The starting design was a 63-residue minibinder whose three helices and long loop lay against a Fido domain-containing protein from Deinococcus.

Target sequence: MTVYLTPGQVTALHDRALARYGGTPGLRDPGALASALAQPAMEAFGMQLYPSLPEKGAAYLFFLARNHPFVDGNKRTAYAASAIFLMVNGAGLSGPDDAVFTLVLDTAQGKHPDPRAVADALRPLVTLP

Starting binder: VEEELREAFSALLERWRRRSSGGFSPFFPPSDLFEVFYEELRKEGPAAARRRLRNLRRALRRR

In silico complex, binder last:
């Protein structure tokens, strides 16, 4: 059974990132946060929209970066949420040091049109259990 | 339940370190990360904590 992150956990990750790296605190859009965090487990017609760990990690990354739920720290939170989701499910990340954070930056800038594009970029970096 | 969660979480974090490049470290020290994870889970009650423990242990058993 997949371990998902709760809104409280993601908010706590965000708050710790701000404490460490700075930025203006605040949850700008609670609905945007709830919507983003609902995506990794989403089903349609009895099928998971994001069935694999890389696809679920990509959903965290994409929707947190694009929905912009916090005042600051959305990119760092998207990175942390994706990485910690993979970690608590027994996966790892391998590749260039900044590859995933660059993917977050590109996603926030609209360079990846949907979560599938992000998943395609993320999958080669994920070491599966 | 707290000690068991800490053990499972630590084991998953150690697996992460073995399977990851050094540059993919989360923003936090490992002990700080568990406290974030557990503190929020504690608020959801003992049933949620036991469910999470079962799922973390399932993730650990996948090789």
């Amino acid at each position: 059974m997949t371990v998902y992150l709760t809104p409280g956990q993601v908010t706590a990750l965000h708050d710790r990132a701000l404490a460490r790296y700075g930025g203006t605190p605040g949850l700008r859009d609670p609905g945007a946060l709830a919507s983003a965090l609902a995506q990794p487990a989403m089903e349609a017609f009895g099928m998971q929209l994001y069935p694999s760990l890389p696809e679920k990690g990509a959903a965290y990354l994409f929707f947190l970066a694009r929905n912009h739920p916090f005042v600051d720290g959305n990119k760092r939170t998207a990175y942390a949420a994706s990485a910690i989701f993979l970690m608590v499910n027994g996966a790892g990340l391998s590749g260039p040091d900044d590859a995933v954070f660059t993917l977050v930056l590109d996603t926030a800038q609209g360079k990846h049109p949907d979560p599938r594009a992000v998943a395609d970029a993320l999958r080669p970096l994920v070491t599966l259990p | 339940v707290e000690e068991e969660l800490r053990e499972a979480f630590s084991a998953l974090l150690e697996r992460w370190r073995r399977r990851s490049s050094g540059g993919f470290s989360p923003f936090f020290p490992p002990s700080d990360l568990f406290e974030v994870f557990y503190e929020e889970l504690r608020k959801e009650g003992p049933a949620a904590a036991r469910r999470r423990l079962r799922n973390l242990r399932r993730a650990l058993r996948r090789r």

In the binder's first helix, Phe9, Leu12 and Leu13 covered target Met87 and Val88, while Trp16 sat among target Ala83, Leu86, Met87 and residues 91 to 93. The loop formed backbone hydrogen bonds with target Leu93 and presented binder Phe24, Phe27 and Phe28. The second helix followed the target helix bearing Gln9 and Arg16, and the third met the target's N-terminus. All structures and binding changes described here were computational predictions, not observations.

The first mutant changed binder leucine 12 to valine, phenylalanine 24 to leucine, aspartate 32 to serine and phenylalanine 37 to glutamine. Predicted affinity fell sharply against the starting design, the initial reference. No reliable pose emerged, but shrinking hydrophobic side chains and removing Asp32's salt bridge to target Arg16 were plausible costs.

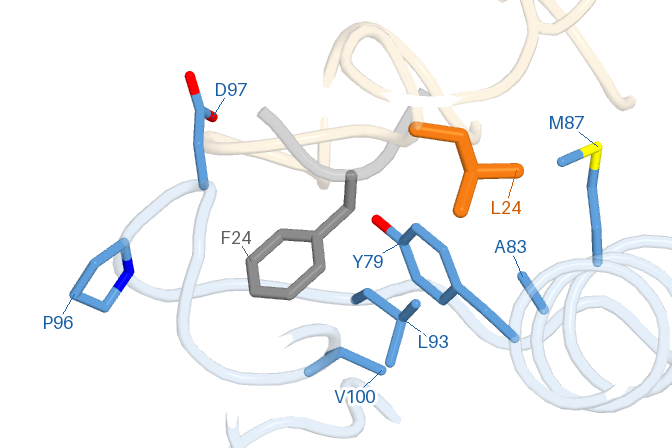
Phenylalanine 24 to leucine near target Leu93 and Val100, with the old side chain gray, the new one orange and target residues blue. These views use one predicted model apiece and draw its polar contacts as dashes; the text follows the consensus of the predictions, so the two can differ.

Phenylalanine 9 to glycine, arginine 19 to glutamate, phenylalanine 28 to tyrosine and leucine 56 to isoleucine were together predicted to be neutral, leaving the reference unchanged. The binder lost Phe9's packing and Arg19's hydrogen bonds, but Tyr28 hydrogen-bonded to the backbone of target Leu13, and the loop gained backbone bonds to target Asp98 and Val100. Gains and losses may have cancelled.

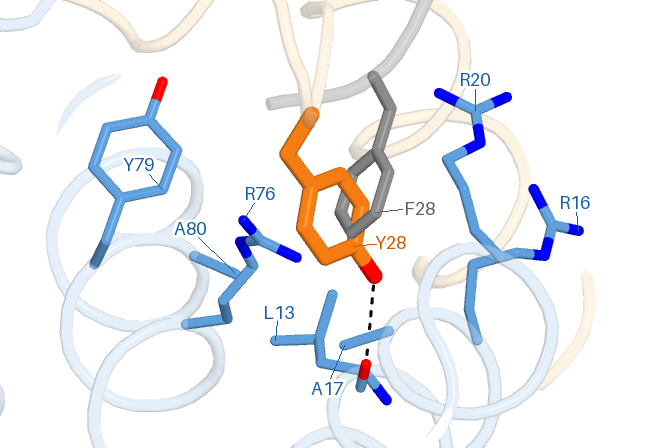
Phenylalanine 28 to tyrosine near target Leu13, Arg16 and Tyr79.

Combining arginine 19 to glycine, phenylalanine 28 to histidine, leucine 33 to valine and arginine 62 to methionine was computed to be unfavorable. The binder's placement was uncertain. Glycine may have loosened the first helix, and valine may have fallen short of target Ile84, which Leu33 had touched.

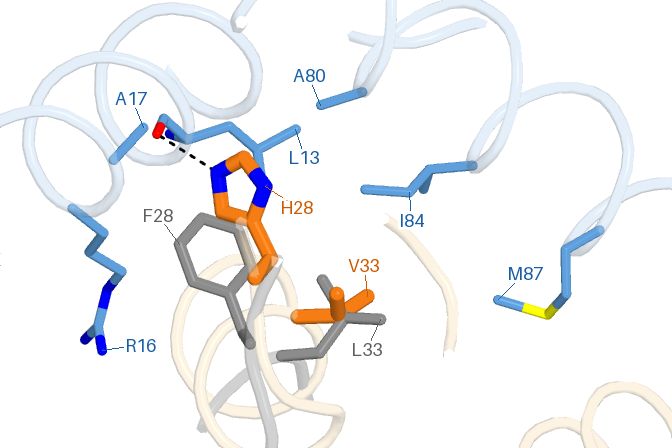
Phenylalanine 28 to histidine and leucine 33 to valine near target Leu13 and Ile84.

For leucine 13 to valine, aspartate 32 to tryptophan, arginine 52 to histidine and leucine 56 to arginine, the predicted effect was negative. The new contacts could not be assigned, though tryptophan could not replace Asp32's charge pairing with target Arg16, and Arg52's hydrogen bonds to target Tyr4 and Gln9 were at risk.

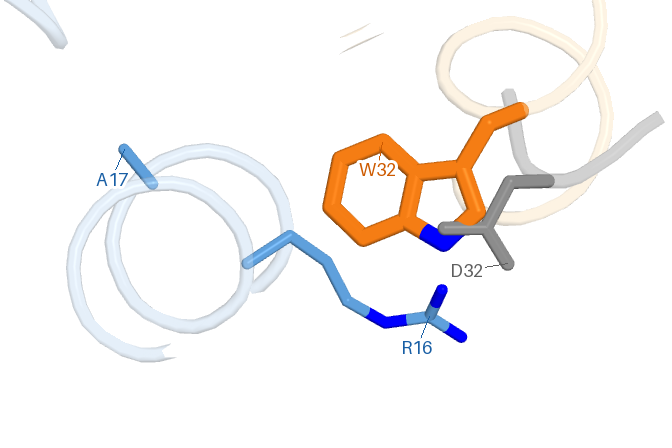
Aspartate 32 to tryptophan beside target Arg16 and Ala17.

Tryptophan 16 to leucine, arginine 19 to tyrosine, phenylalanine 24 to glutamine and alanine 59 to tyrosine were predicted to destabilize the complex greatly. Binder Trp16 and Phe24 had both packed against target Leu93, so losing their rings may have left that patch uncovered, although no dependable structure showed this.

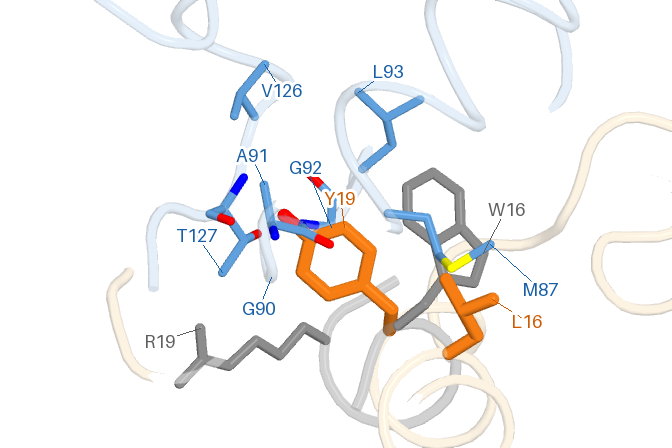
Arginine 19 to tyrosine and tryptophan 16 to leucine near target Met87, Leu93 and Thr127.

With leucine 13 to isoleucine, arginine 19 to tryptophan, serine 20 to phenylalanine and serine 25 to tryptophan, predicted affinity fell. The pose was unresolved. Bulky rings perhaps fitted poorly where binder Arg19 and Ser20 had hydrogen-bonded to the target backbone at Gly90, Leu128 and Leu93.

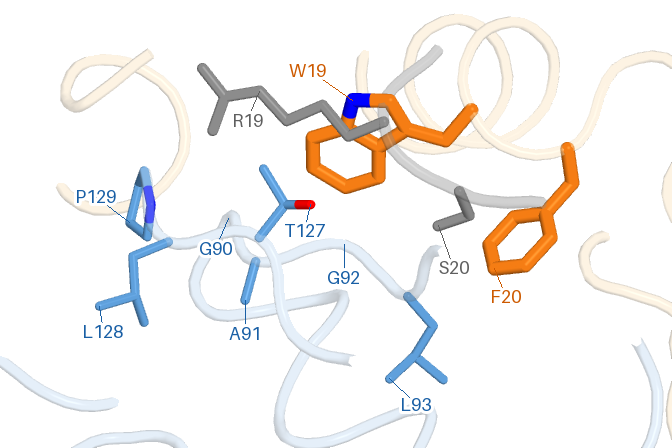
Arginine 19 to tryptophan and serine 20 to phenylalanine near target Gly90, Leu93 and Leu128.

A mutant carrying leucine 12 to phenylalanine, phenylalanine 28 to methionine, leucine 33 to proline and valine 36 to isoleucine was computed to be strongly unfavorable. It could not be placed reliably. Proline lacks a backbone amide hydrogen and may have distorted the second helix where it met target Ile84.

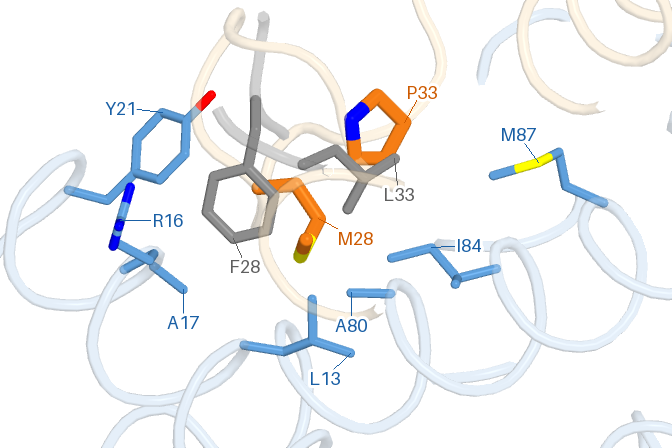
Phenylalanine 28 to methionine and leucine 33 to proline near target Arg16 and Ile84.

Phenylalanine 27 to isoleucine, phenylalanine 28 to methionine, phenylalanine 37 to tyrosine and alanine 59 to valine were predicted to be beneficial, and this mutant became the reference. Ile27 kept only target Tyr79 and Met28 only target Arg16, while Tyr37 and Val59 retained their predecessors' partners. These sparser contacts did not explain the gain.

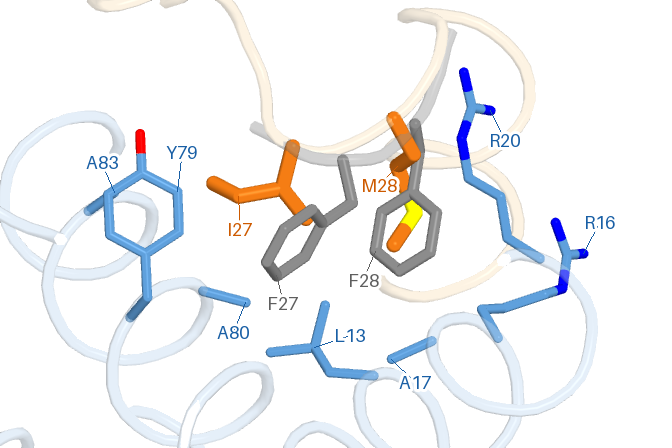
Phenylalanine 27 to isoleucine and phenylalanine 28 to methionine near target Arg16 and Tyr79.

Next came serine 20 to alanine, glycine 23 to serine, methionine 28 back to phenylalanine and arginine 63 to asparagine, whose predicted effect was negative. Phe28 packed more broadly, but Ala20 lacked serine's hydrogen bond to target Leu93, and binder Phe9 and Leu13 lost their packing against target Met87. Those losses may have dominated.

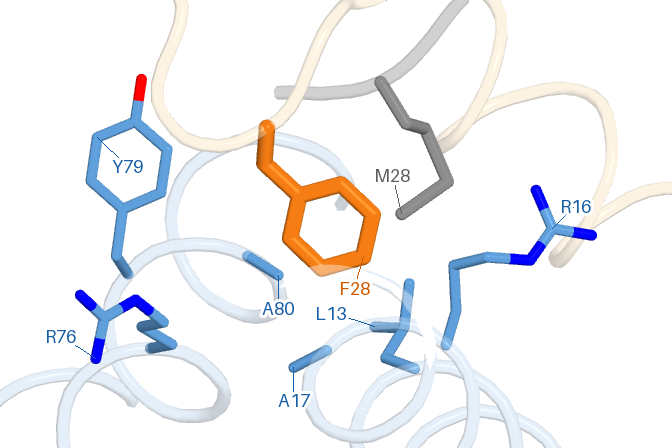
Methionine 28 to phenylalanine among target Leu13, Arg16, Tyr79 and Ala80.

Leucine 12 to tryptophan, arginine 19 to threonine, serine 20 to leucine and arginine 52 to valine were predicted to be deleterious. Trp12 reached target Met87, Ala91 and Gly92, but positions 19 and 20 lost their hydrogen bonds to target Gly90, Thr127 and Leu93. New hydrophobic packing apparently did not compensate.

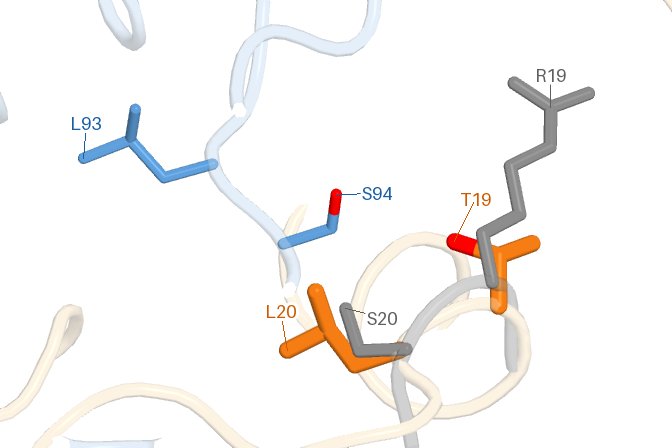
Arginine 19 to threonine and serine 20 to leucine beside target Leu93 and Ser94.

With proline 26 to leucine, leucine 33 to isoleucine, proline 46 to glutamate and asparagine 55 to glutamate, predicted affinity rose, and all four entered the reference. Leu26 reached target Asp98 where proline had made no lasting contact, Ile33 stayed on target Ile84, and the glutamates made little or no contact. Replacing the prolines may have relaxed the backbone, but no mutation was isolated.

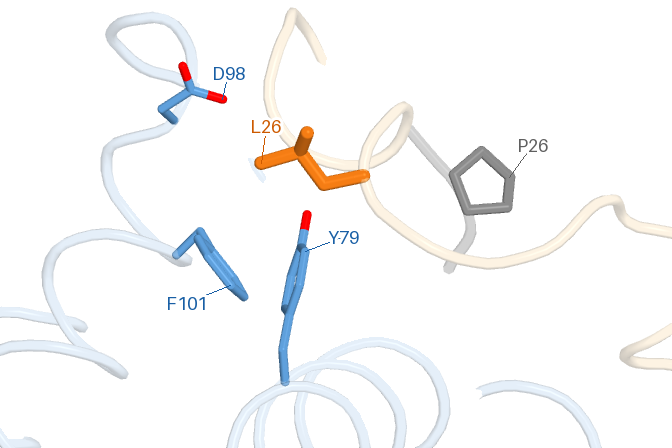
Proline 26 to leucine near target Tyr79, Asp98 and Phe101.

Tyrosine 37 to histidine, made alone, was predicted to stabilize the complex and was carried forward. His37 gave up target Val88 but stayed against target Gln9, recovering a backbone hydrogen bond seen in earlier designs. Binder Phe24 also settled back onto target Leu93, Ser94 and Val100. The smaller polar ring may have let the binder seat better.

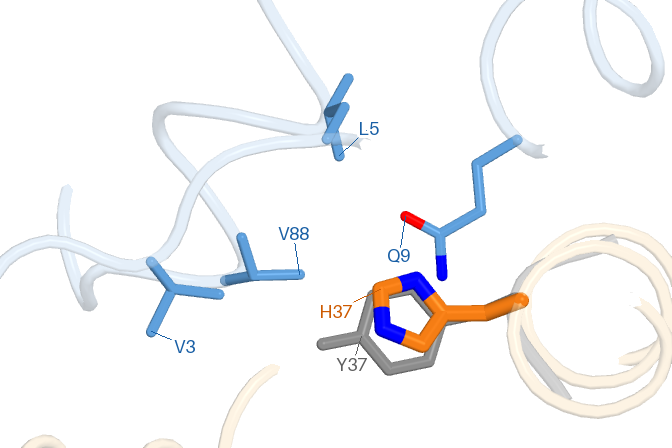
Tyrosine 37 to histidine near target Gln9 and Val88.

Serine 21 to aspartate, leucine 26 to aspartate, glutamate 40 to tyrosine and arginine 58 to leucine were computed to be unfavorable. Asp21 preserved serine's contacts, but Asp26 lost the packing that leucine had by then made with target Ala83. Tyr40 left target Gln9, and binder Glu35 lost its salt bridge to target Arg16. Any of these losses could have contributed.

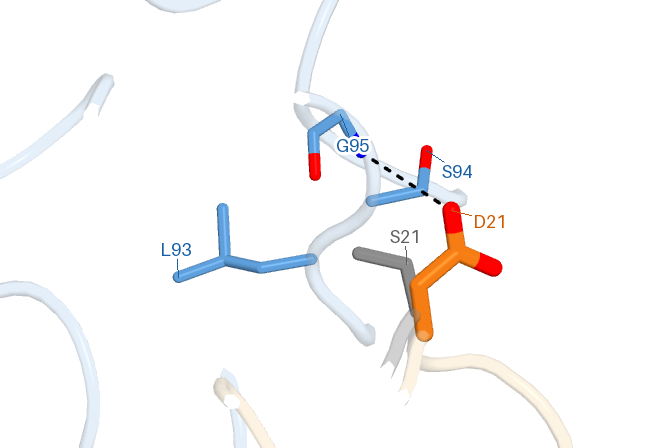
Serine 21 to aspartate beside target Leu93, Ser94 and Gly95.

For leucine 12 to phenylalanine, proline 29 to glutamate, glutamate 35 to leucine and leucine 56 to isoleucine, the predicted effect was strongly negative. No trustworthy pose resulted. Leu35 could not pair with the charge of target Arg16, and Phe12 may have crowded target Val88.

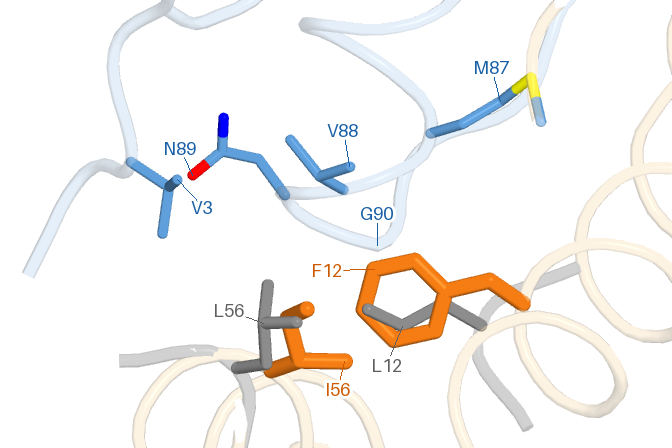
Leucine 12 to phenylalanine and leucine 56 to isoleucine near target Val88 and Val3.

Isoleucine 27 to aspartate, leucine 41 to isoleucine, glutamate 44 to aspartate and arginine 62 to valine were predicted to be highly deleterious. Asp27 formed a salt bridge with target Arg76 and a hydrogen bond with target Tyr21, yet stripping water from a carboxylate may have cost more than these repaid. The binder also lost hydrogen bonds to target Met1 and Gln9.

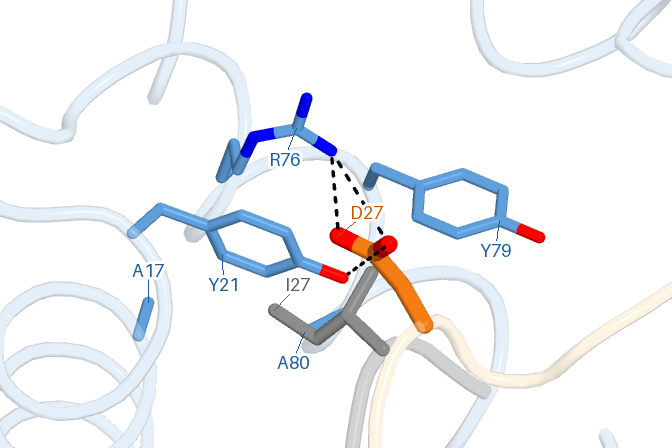
Isoleucine 27 to aspartate among target Tyr21, Arg76 and Tyr79.

After leucine 12 to serine, leucine 13 to glutamine, serine 21 to leucine and serine 25 to glutamine, predicted affinity fell steeply. The geometry remained uncertain, but polar replacements for the leucines probably suited hydrophobic target Met87 and Val88 poorly, and larger side chains may have disturbed the loop's backbone hydrogen bonds.

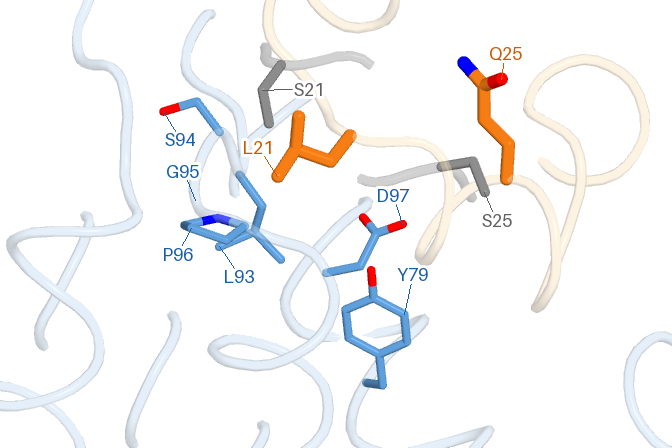
Serine 21 to leucine and serine 25 to glutamine near target Tyr79, Leu93 and Gly95.

Arginine 19 to alanine, phenylalanine 24 to serine, histidine 37 back to tyrosine and arginine 62 to glutamine were computed to be very unfavorable. Ser24 abandoned the patch around target Leu93 and Val100, and hydrogen bonds to target Gly90, Thr127, Gln9 and Met1 disappeared. Weakening several anchors at once likely explained the size of the effect.

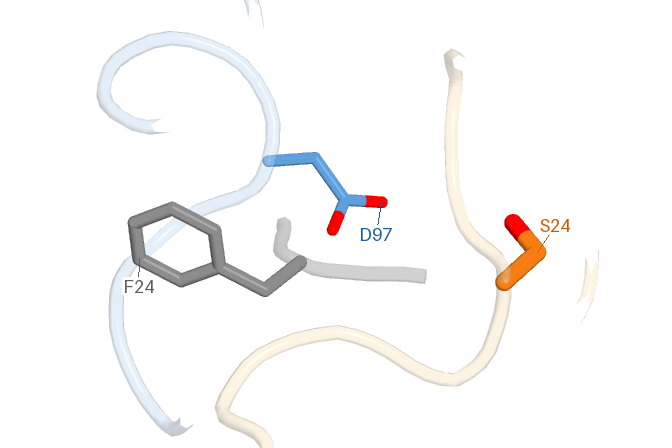
Phenylalanine 24 to serine near target Asp97.

The best design overall was the reference produced by tyrosine 37 to histidine, with predicted binding far better than the start's. Its new residues were Leu26, Ile27, Met28, Ile33, His37, Glu46, Glu55 and Val59.

Final binder: VEEELREAFSALLERWRRRSSGGFSLIMPPSDIFEVHYEELRKEGEAAARRRLRELRRVLRRR

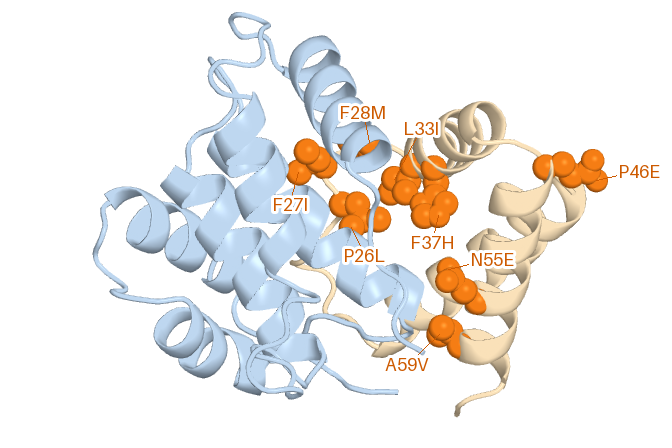
The final complex, with the target pale blue, the binder pale orange and side chains that differ from the start as orange spheres.

The predictions favored a binder with hydrophobic Phe9 and Leu12 over target Met87 and Val88, and aromatic Trp16 and Phe24 around target Leu93. Binder Arg19, Ser20 and Ser21 supplied hydrogen bonds to the target backbone, while acidic Asp32 and Glu35 paired with target Arg16. Nonaromatic hydrophobic side chains suited binder positions 26 to 28 and 33, and histidine at 37, facing target Gln9, was the only preference tested alone. The disfavored combinations suggested avoiding polar replacements at hydrophobic anchors, aspartate at 26 or 27, proline at 33, and trading hydrogen bonds or salt bridges for bulk.